Student: How does an antibody grip a site where hydrophobic side chains lie among charges of both signs and the polar backbone of a loop? The target is the archaeal UPF0235 protein MCON_1367.

Target sequence: MDYAEALDSHPLGCIIRFEVVPGSSRLAVPSGFNPWRRSLEARLTEKPSRGRANRQLVEELARILGVDESGIEVIKGEKSGRKLLLVKGIEKDRAVLILKPLLDQ

Starting antibody Fv: VH: QVQLVQSGAEVKKPGASVKVSCKASGYTSTNYVMNWVRQATGQGLEWMGWIFFDSGRTGYAQKFQGRVTMTRNTSISTAYMELSSLRSEDTAVYYCARNLGAIINSGMGYWGQGTTVTVSS VL: QSVLTQPPSVSAAPGQKVTISCSGSSSNIGKGLVSWYQQLPGTAPKLLIYDNSKRASGIPDRFSGSKSGTSATLGITGLQTGDEADYYCGTVDLRSGVNFVFGGGTKLTVL

The two are predicted to dock like this:
């Protein structure tokens, strides 16, 4: 699996494509990879209303990548299960290095 | 070339506070992580906390939560660590250590010379 | 008691190879990037290895790092008397928030 396909380089860091399932019984970021849509998957325990699921995704991704959460922004799909996140402060290759072990399980 | 120069040695009594400074030079970016790490004589390295230099957001080791405050002044490229309610067990060399990049997960690539803090009555 | 377990000491003769282990868990080594530090007597630590296996600037290729599962290893070949130091592994520990942890350290003696 080439999980790097879910990420694009950006001058400020990288962009990550996510497909999310809010209201899940467990939290998992990432929870998988969709090779068809070239997206990482995430299971979120928060409900999708009032931006709660988006905040949980941002918080958990920042924790996993070790970046400042103030540098993560949902740039597309704020009200959709298919989202683009701009993640500042980390290059694509390093983000893949951190995420790959979590996905290879 | 990145250099980290720390403030001089301190002698304190139990119950006092100490504030150690760490001035960075030789670079232009403020987007990095600074750590504070201490080492008592004959002991291993003990991580105390990190600060994102740009935002000022911090994370502290649970052991120091409530006693440590990490701050910075971006205009003079200086980070600070303040430890309060000092005990004899706080006697150690205190290091600032900057990560290679803007993530907590990267290596601590640049280290200050260390600041000895002695706590005795 | 360190979250990351290293042997307290290792020794080998000049010219030989030594490995230093660092054992952790899925919440730290399993999820984080491992770094290694050398501390010569009376000096500040120095970064040797970062991102599991990359050598820091100026570090000779006789130093190597690897990670497998929840364990990491520092390898040193062609031992020199100047390699006599304390060695620490380090990584994040996601169990206690976004925190960093060091191993307990390993004293390398070159006999």
């Amino acid at each position: 699996m080439d999980y790097a396909e879910a990420l694009d380089s950006h001058p400020l860091g990288c962009i990550i494509r996510f497909e999310v399932v809010p209201g899940s019984s467990r939290l998992a970021v990432p929870s998988g990879f969709n090779p068809w849509r070239r997206s990482l998957e995430a299971r979120l325990t928060e409900k999708p209303s009032r931006g709660r699921a988006n905040r949980q995704l941002v918080e958990e991704l920042a924790r996993i990548l070790g970046v400042d959460e103030s540098g993560i922004e949902v740039i597309k799909g704020e009200k959709s299960g298919r989202k683009l996140l701009l993640v500042k402060g980390i290059e694509k290759d390093r983000a893949v290095l951190i995420l790959k072990p979590l996905l290879d399980q | 070339q990145v250099q980290l120069v720390q403030s001089g040695a301190e002698v304190k009594k139990p119950g006092a506070s100490v504030k150690v400074s760490c001035k960075a030079s030789g670079y232009t970016s403020t987007n990095y992580v600074m750590n504070w790490v201490r080492q008592a004589t004959g002991q291993g390295l003990e991580w105390m906390g990190w600060i994102f230099f740009d935002s000022g957001r911090t994370g502290y080791a649970q052991k120091f939560q409530g006693r440590v405050t990490m701050t910075r002044n971006t205009s003079i490229s200086t980070a600070y660590m303040e430890l309060s309610s000092l005990r004899s067990e706080d006697t150690a060399v205190y290091y600032c250590a900057r990560n290679l990049g803007a993530i907590i997960n990267s290596g601590m690539g640049y280290w200050g010379q260390g600041t000895t803090v002695t706590v005795s009555s | 008691q360190s979250v990351l377990t290293q042997p307290p000491s290792v020794s080998a003769a000049p010219g030989q190879k030594v490995t230093i282990s660092c054992s952790g868990s899925s919440s730290n080594i399993g999820k984080g990037l491992v770094s290694w530090y050398q501390q010569l007597p009376g000096t500040a630590p120095k970064l040797l290895i970062y991102d599991n296996s990359k050598r820091a600037s100026g570090i000779p290729d006789r130093f190597s790092g690897s990670k497998s599962g929840t364990s990491a290893t520092l390898g040193i070949t062609g031992l020199q008397t100047g390699d006599e130091a304390d060695y620490y592994c380090g990584t994040v520990d996601l169990r206690s928030g976004v925190n960093f942890v060091f191993g307990g350290g390993t004293k390398l003696t070159v006999l």

Tutor: It has to cover the greasy surface while finding partners for the polar groups it buries. Every structure and outcome here is computed, and none is measured. Antibody residues are labelled heavy or light, and numbering runs sequentially along each chain.

Student: Light Val98 in CDR-L3 rests against target Arg63. Would light Val98 to Phe bind any differently from the starting design, our incumbent?

Tutor: Yes, far more weakly, by prediction. No reliable pose emerges, so it is only an inference that the rigid ring fits poorly there.

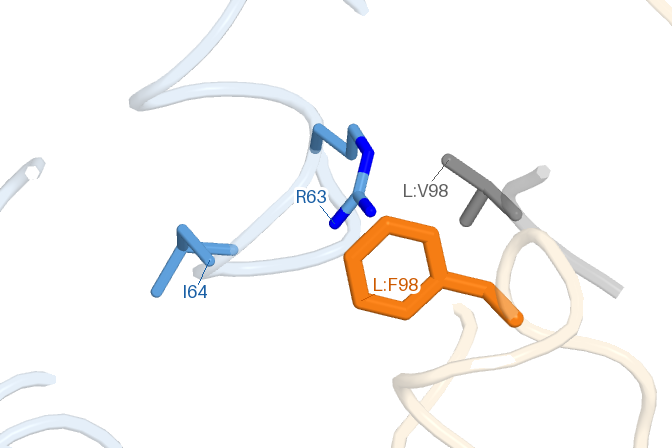
Light Val98 to Phe beside target Arg63 and Ile64, with the old side chain gray, the new one orange and target residues blue. Throughout, dashed lines are the polar contacts of just the one model drawn; the text counts only contacts that most of the models share.

Student: Heavy Phe52 in CDR-H2 lies against target Val67 and Asp68. With heavy Phe52 to Gly, would binding suffer?

Tutor: Yes, predicted binding suffers badly, and the pose becomes uncertain. Glycine probably gives up the ring's packing and may loosen the loop.

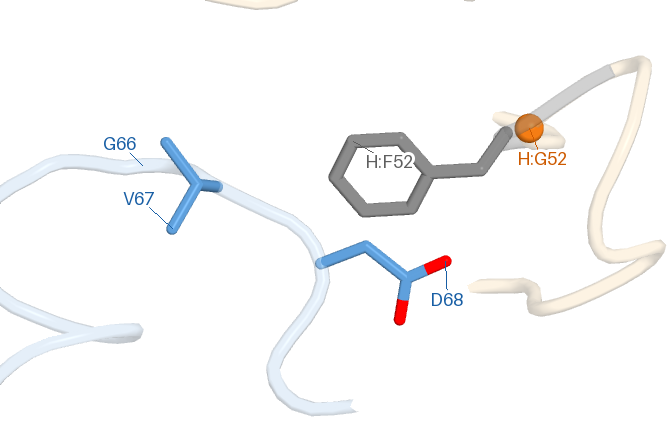
Heavy Phe52 to Gly, overlaid on the earlier pose, near target Gly66, Val67 and Asp68.

Student: Heavy Ile103 in CDR-H3 contacts target Val67, Ile90 and Arg94. Tell me if heavy Ile103 to Leu compromises binding.

Tutor: Yes, severely in the model, which finds no dependable arrangement. Leucine is the same size but branches farther out, so it may put bulk where there is little room.

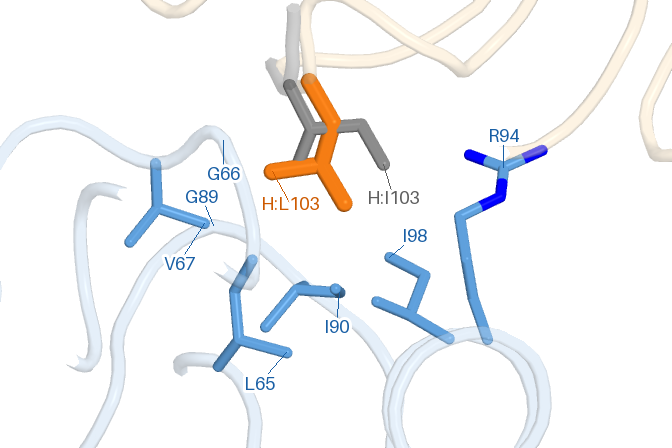
Heavy Ile103 to Leu, overlaid on the earlier pose, among target Val67, Ile90 and Arg94.

Student: Heavy Gly101 has no steady contact, and light Val98 touches target Arg63. Does pairing heavy Gly101 to Phe with light Val98 to Arg improve binding, or is it a liability?

Tutor: It improves predicted binding, and this candidate becomes the incumbent. Heavy Phe101 leans on target Arg94. Light Arg98 keeps the Arg63 contact and hydrogen bonds to the backbone of target Ala62 and Val67, while heavy Ile103 trades target Val67 for Gly66. Either substitution could supply the gain.

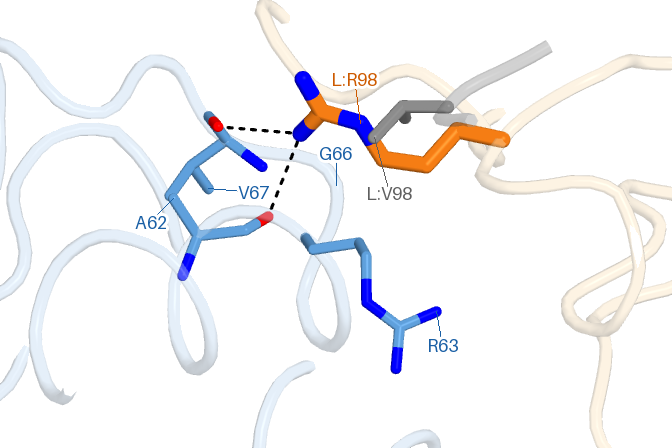
Light Val98 to Arg beside target Ala62, Arg63 and Val67.

Student: Heavy Ser55 hydrogen bonds to target Asp68, heavy Ala102 grazes target Gly66 and Val67, and heavy Ile104 lies on Gly66, bonded backbone to backbone. What happens with heavy Ser55 to His, Ala102 to Glu and Ile104 to Tyr?

Tutor: Predicted binding drops sharply, with no trustworthy pose. All three side chains grow, so crowding is plausible, but none can be singled out.

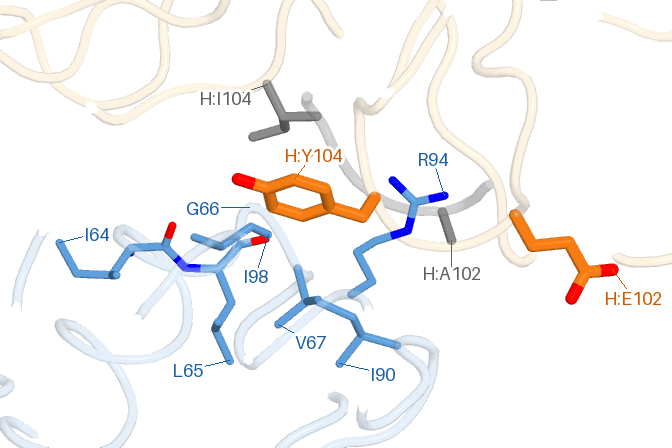
Heavy Ile104 to Tyr and Ala102 to Glu, overlaid on the earlier pose, near target Gly66, Val67 and Ile90.

Student: Does heavy Ser55 to Tyr alone, replacing that partner of target Asp68, leave binding intact?

Tutor: No, it greatly impairs modelled binding, and the placement is unresolved. Tyrosine carries its hydroxyl much farther out, probably too far to reproduce serine's hydrogen bond.

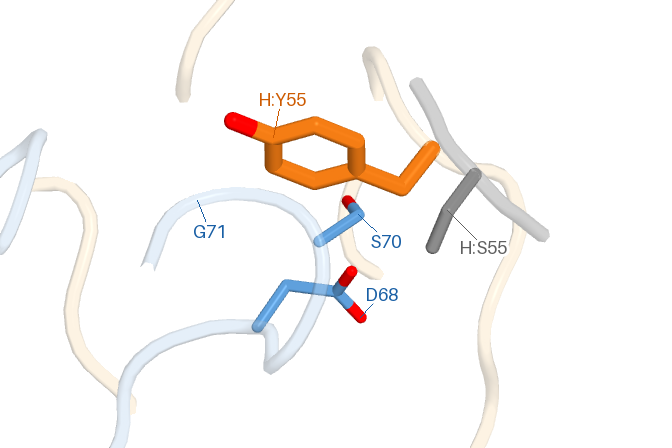
Heavy Ser55 to Tyr near target Asp68, Ser70 and Gly71.

Student: Heavy Phe101 contacts target Arg94, and light Arg98 reaches target Ala62, Arg63 and Val67. Would heavy Phe101 to Val with light Arg98 to Ser bind any differently?

Tutor: No, essentially no differently in the prediction, so the incumbent stays. Heavy Val101 only brushes Arg94, while light Ser98 hydrogen bonds to the backbone of Arg63. That suggests a small polar residue can also serve at light 98, though the two effects could offset each other.

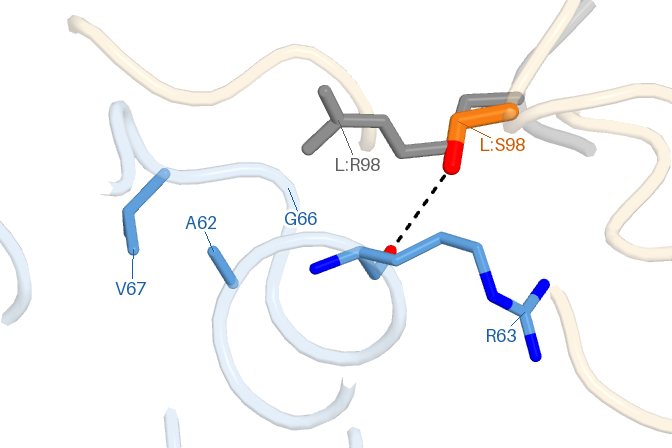
Light Arg98 to Ser beside target Ala62, Arg63 and Val67.

Student: Heavy Phe52 covers target Val67 and Asp68, and heavy Ser106 skims target Arg94. Light Asp51 forms a salt bridge with Arg94 and touches target Leu97. Would binding suffer with heavy Phe52 to Tyr, heavy Ser106 to Glu and light Asp51 to Tyr?

Tutor: Yes, it is expected to suffer greatly, and no clear pose remains. Losing the salt bridge is one plausible cause, but either heavy substitution could contribute.

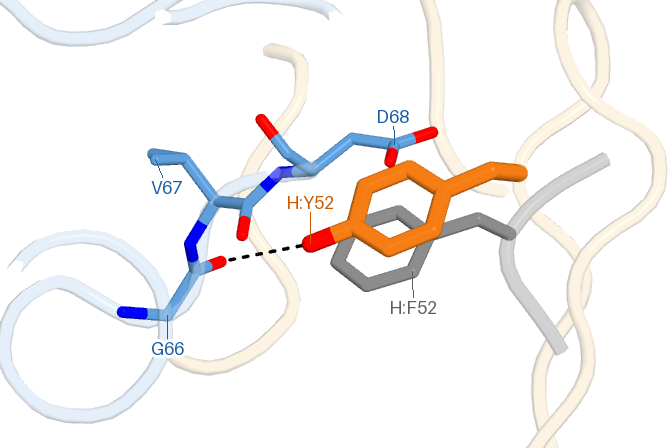
Heavy Phe52 to Tyr near target Gly66, Val67 and Asp68.

Student: Tell me if heavy Phe52 to Ser, alone at that Val67 and Asp68 contact, compromises binding.

Tutor: Yes, computed binding is badly compromised, without a settled pose. Like glycine, serine presumably cannot replace the ring's broad packing surface.

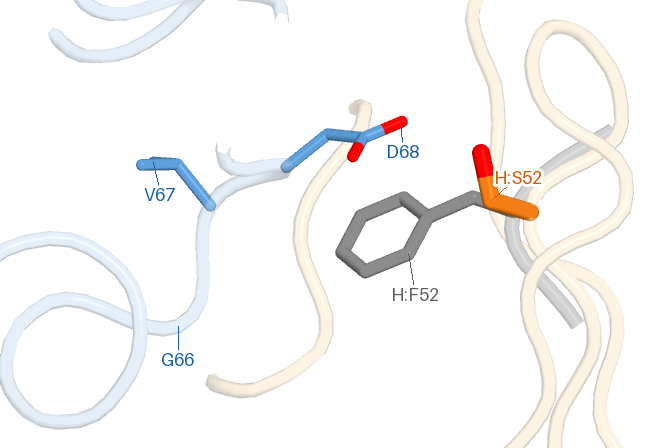
Heavy Phe52 to Ser, overlaid on the earlier pose, near target Gly66, Val67 and Asp68.

Student: Light Ala56 in CDR-L2 makes no lasting target contact. Does light Ala56 to Pro improve binding, or is it a liability?

Tutor: Neither; it is predicted to be neutral and is not kept. Proline also stays off the target. Elsewhere, heavy Arg57 loses its salt bridge to target Glu69, which suggests that pairing is dispensable.

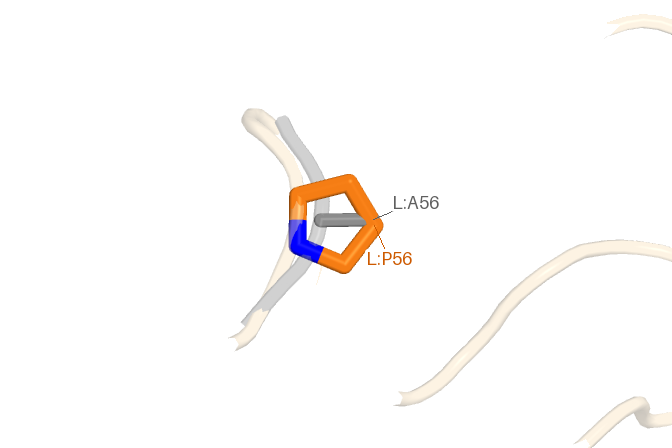
Light Ala56 to Pro, with no target residue close enough to draw.

Student: Heavy Ile103 now sits against target Gly66, Ile90 and Arg94. What happens to binding with heavy Ile103 to Ser?

Tutor: It is predicted to rise, making this the incumbent. Heavy Ser103 hydrogen bonds to Arg94, and heavy Asn105 gains hydrogen bonds to Arg94 and the backbone of target Leu65. A small polar residue may let the loop settle into bonds that neither isoleucine nor leucine favors.

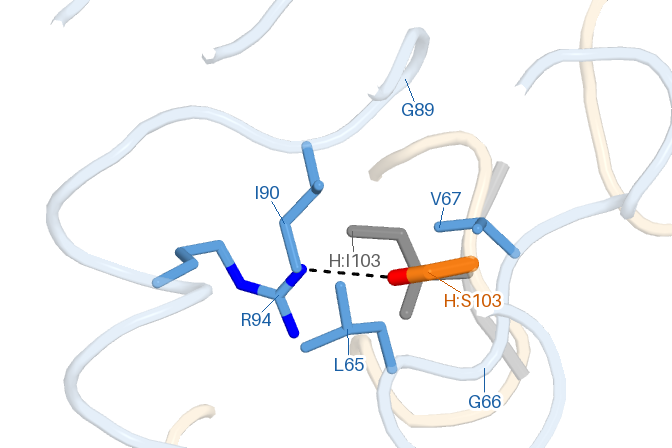
Heavy Ile103 to Ser among target Leu65, Gly66, Ile90 and Arg94.

Student: Heavy Ser106 makes only glancing contact with target Arg94. Does heavy Ser106 to Lys leave binding intact?

Tutor: No, modelled binding is much weaker, with no convincing pose. A long, positive side chain beside Arg94 could cause both crowding and repulsion.

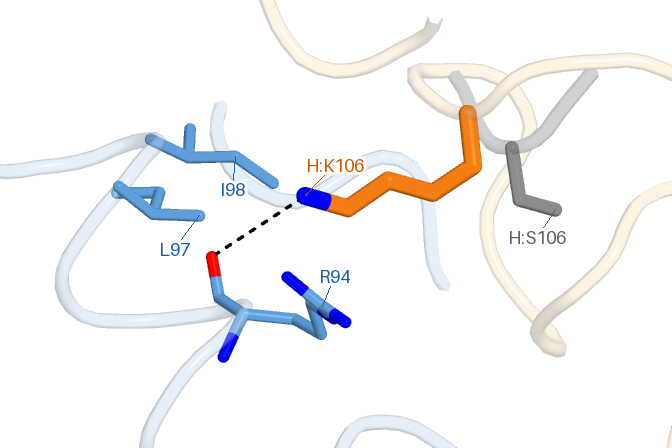
Heavy Ser106 to Lys near target Arg94, Leu97 and Ile98.

Student: Light Lys31 in CDR-L1 touches target Leu102. Would light Lys31 to Leu bind any differently from the incumbent?

Tutor: Yes, more strongly by prediction, so it is carried forward. Leucine covers target Pro101 as well as Leu102, and likely suits this nonpolar patch better than a charge does. The heavy chain's hydrogen bonds also shift. Its Ser103 leaves target Arg94 for the backbone of target Leu65 and Gly66, and its Asn105 exchanges its two recent bonds for a backbone hydrogen bond to Arg94.

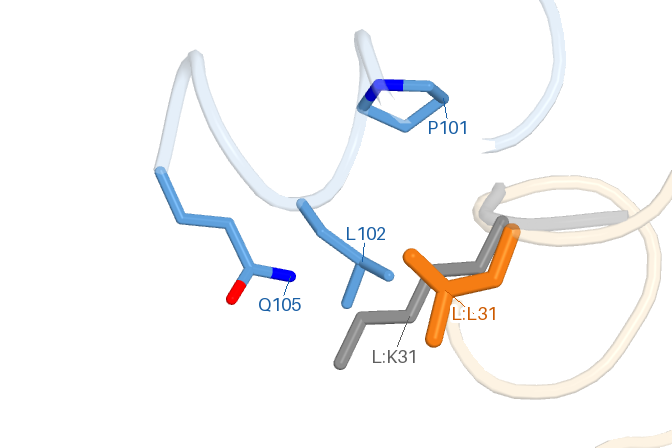
Light Lys31 to Leu beside target Pro101, Leu102 and Gln105.

Student: Heavy Phe52 meets target Val67 and Asp68, heavy Phe101 meets target Arg94, and light Leu94 makes a backbone hydrogen bond to target Arg63. Would binding suffer with heavy Phe52 to Asn, heavy Phe101 to Gln and light Leu94 to Val?

Tutor: Yes, heavily in the prediction, and the contacts cannot be read reliably. Earlier results make losing heavy Phe52 a suspect, though this candidate does not isolate it.

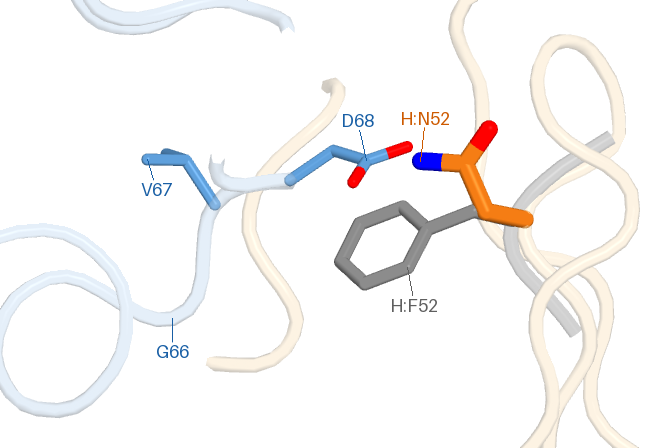
Heavy Phe52 to Asn, overlaid on the earlier pose, near target Gly66, Val67 and Asp68.

Student: Light Ser96 in CDR-L3 has no stable target contact. Tell me if light Ser96 to Arg compromises binding.

Tutor: No, predicted binding is about the same, and the incumbent stands. Arginine finds no steady partner either, which probably explains the indifference.

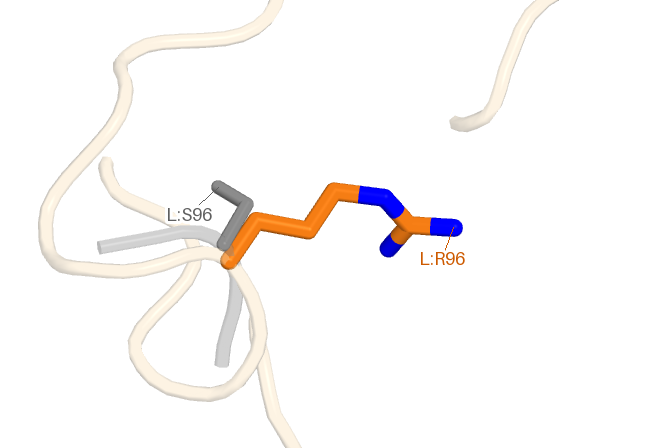
Light Ser96 to Arg, with no target residue near enough to show.

Student: Heavy Arg57 forms salt bridges with target Asp68 and Glu69. Heavy Ser106 grazes target Arg94, while light Asp51 pairs with Arg94 and touches target Leu97. Do heavy Arg57 to Gly, heavy Ser106 to Leu and light Asp51 to Pro improve binding, or are they a liability?

Tutor: Together they are a large predicted liability. Heavy Gly57 loses contact, and light Pro51 scarcely reaches Arg94 and Leu97. Heavy Leu106 meets target Ile90, heavy Asn105 swaps its Arg94 bond for one to the backbone of target Ile64, and light Lys54 ends up near the like-charged Arg94. The lost salt bridges and added repulsion probably outweigh the new packing.

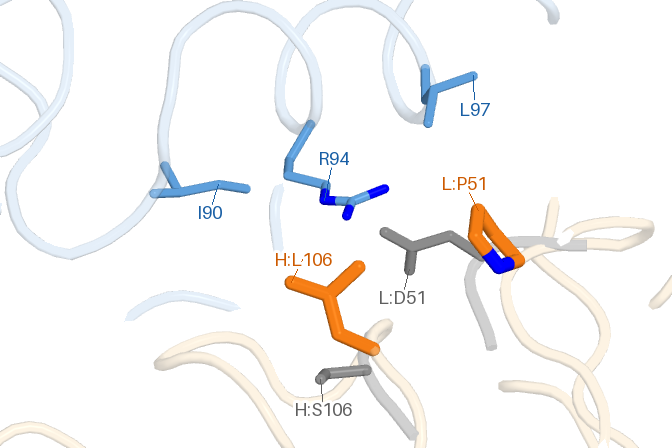
Light Asp51 to Pro and heavy Ser106 to Leu near target Ile90, Arg94 and Leu97.

Student: Heavy Phe52 and Ser55 both engage target Asp68, the ring also covering Val67, whereas light Asn52 has no steady contact. What happens with heavy Phe52 to Asn, heavy Ser55 to Asn and light Asn52 to Trp?

Tutor: Computed binding falls steeply, leaving no credible pose. Disrupting the hold on Val67 and Asp68 could explain it, although the tryptophan cannot be cleared.

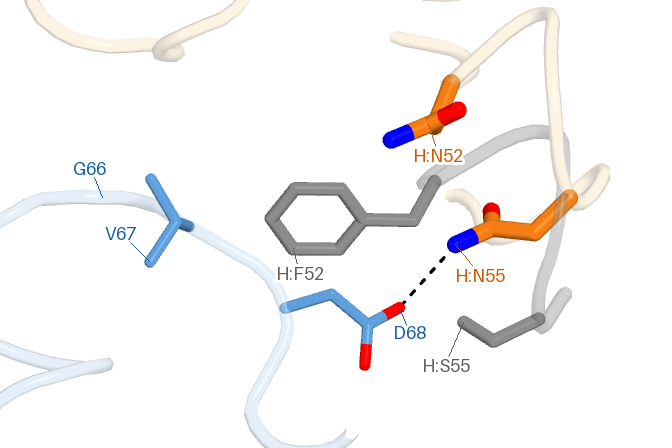
Heavy Phe52 to Asn and Ser55 to Asn near target Gly66, Val67 and Asp68.

Student: Heavy Ala102 now rests on target Gly89, while heavy Asp54 and light Phe100 lack steady contacts. Do heavy Asp54 to Ser, heavy Ala102 to Pro and light Phe100 to Tyr leave binding intact?

Tutor: Yes, and they improve it in the model, giving a new incumbent. Heavy Pro102 contacts target Ile90 as well as Gly89, although heavy Asn105 loses its contact with target Ile98. Proline may add packing and stiffen the loop, but the credit cannot be assigned. The other two residues stay off the target, so contacts explain no effect of theirs.

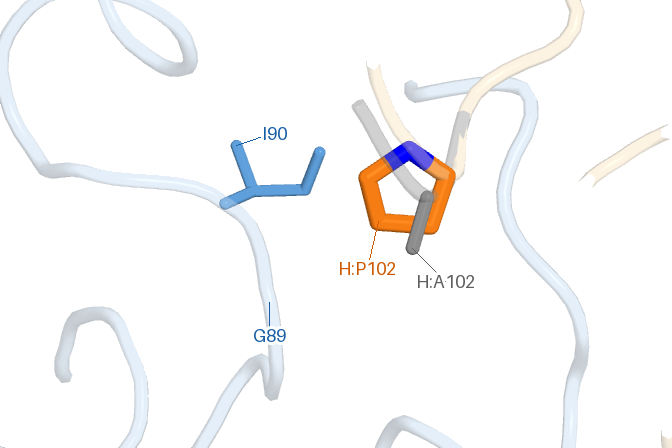
Heavy Ala102 to Pro beside target Gly89 and Ile90.

Student: Which design is best overall?

Tutor: That incumbent, which is predicted to bind far better than the start, with a confidently modelled interface. Its heavy chain carries Asp54 to Ser, Gly101 to Phe, Ala102 to Pro and Ile103 to Ser. Its light chain carries Lys31 to Leu, Val98 to Arg and Phe100 to Tyr.

Final sequence: VH: QVQLVQSGAEVKKPGASVKVSCKASGYTSTNYVMNWVRQATGQGLEWMGWIFFSSGRTGYAQKFQGRVTMTRNTSISTAYMELSSLRSEDTAVYYCARNLFPSINSGMGYWGQGTTVTVSS VL: QSVLTQPPSVSAAPGQKVTISCSGSSSNIGLGLVSWYQQLPGTAPKLLIYDNSKRASGIPDRFSGSKSGTSATLGITGLQTGDEADYYCGTVDLRSGRNYVFGGGTKLTVL

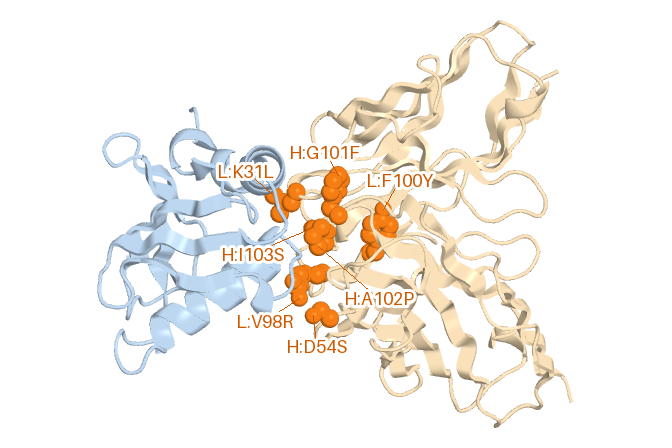
The whole final complex, with the target pale blue, the binder pale orange and side chains that differ from the start as orange spheres.

Student: So what does this target want from a binder?

Tutor: Around target Val67 and Asp68, the predictions favor phenylalanine at heavy 52, a small hydroxyl at heavy 55 and arginine at heavy 57. At target Arg94, they favor light Asp51. The evidence for both charged residues comes only from combined substitutions.

Along the target backbone from Ala62 to Val67, they favor hydrogen bonding from a small polar residue at heavy 103, the backbone of heavy Ile104, and arginine or perhaps serine at light 98. Nonpolar packing is favored from leucine at light 31 onto target Pro101 and Leu102, and possibly from heavy Phe101 and Pro102.

They argue against stripping the ring from heavy 52, placing leucine at heavy 103 or lysine at heavy 106, and putting bulky aromatics at heavy 55 or light 98.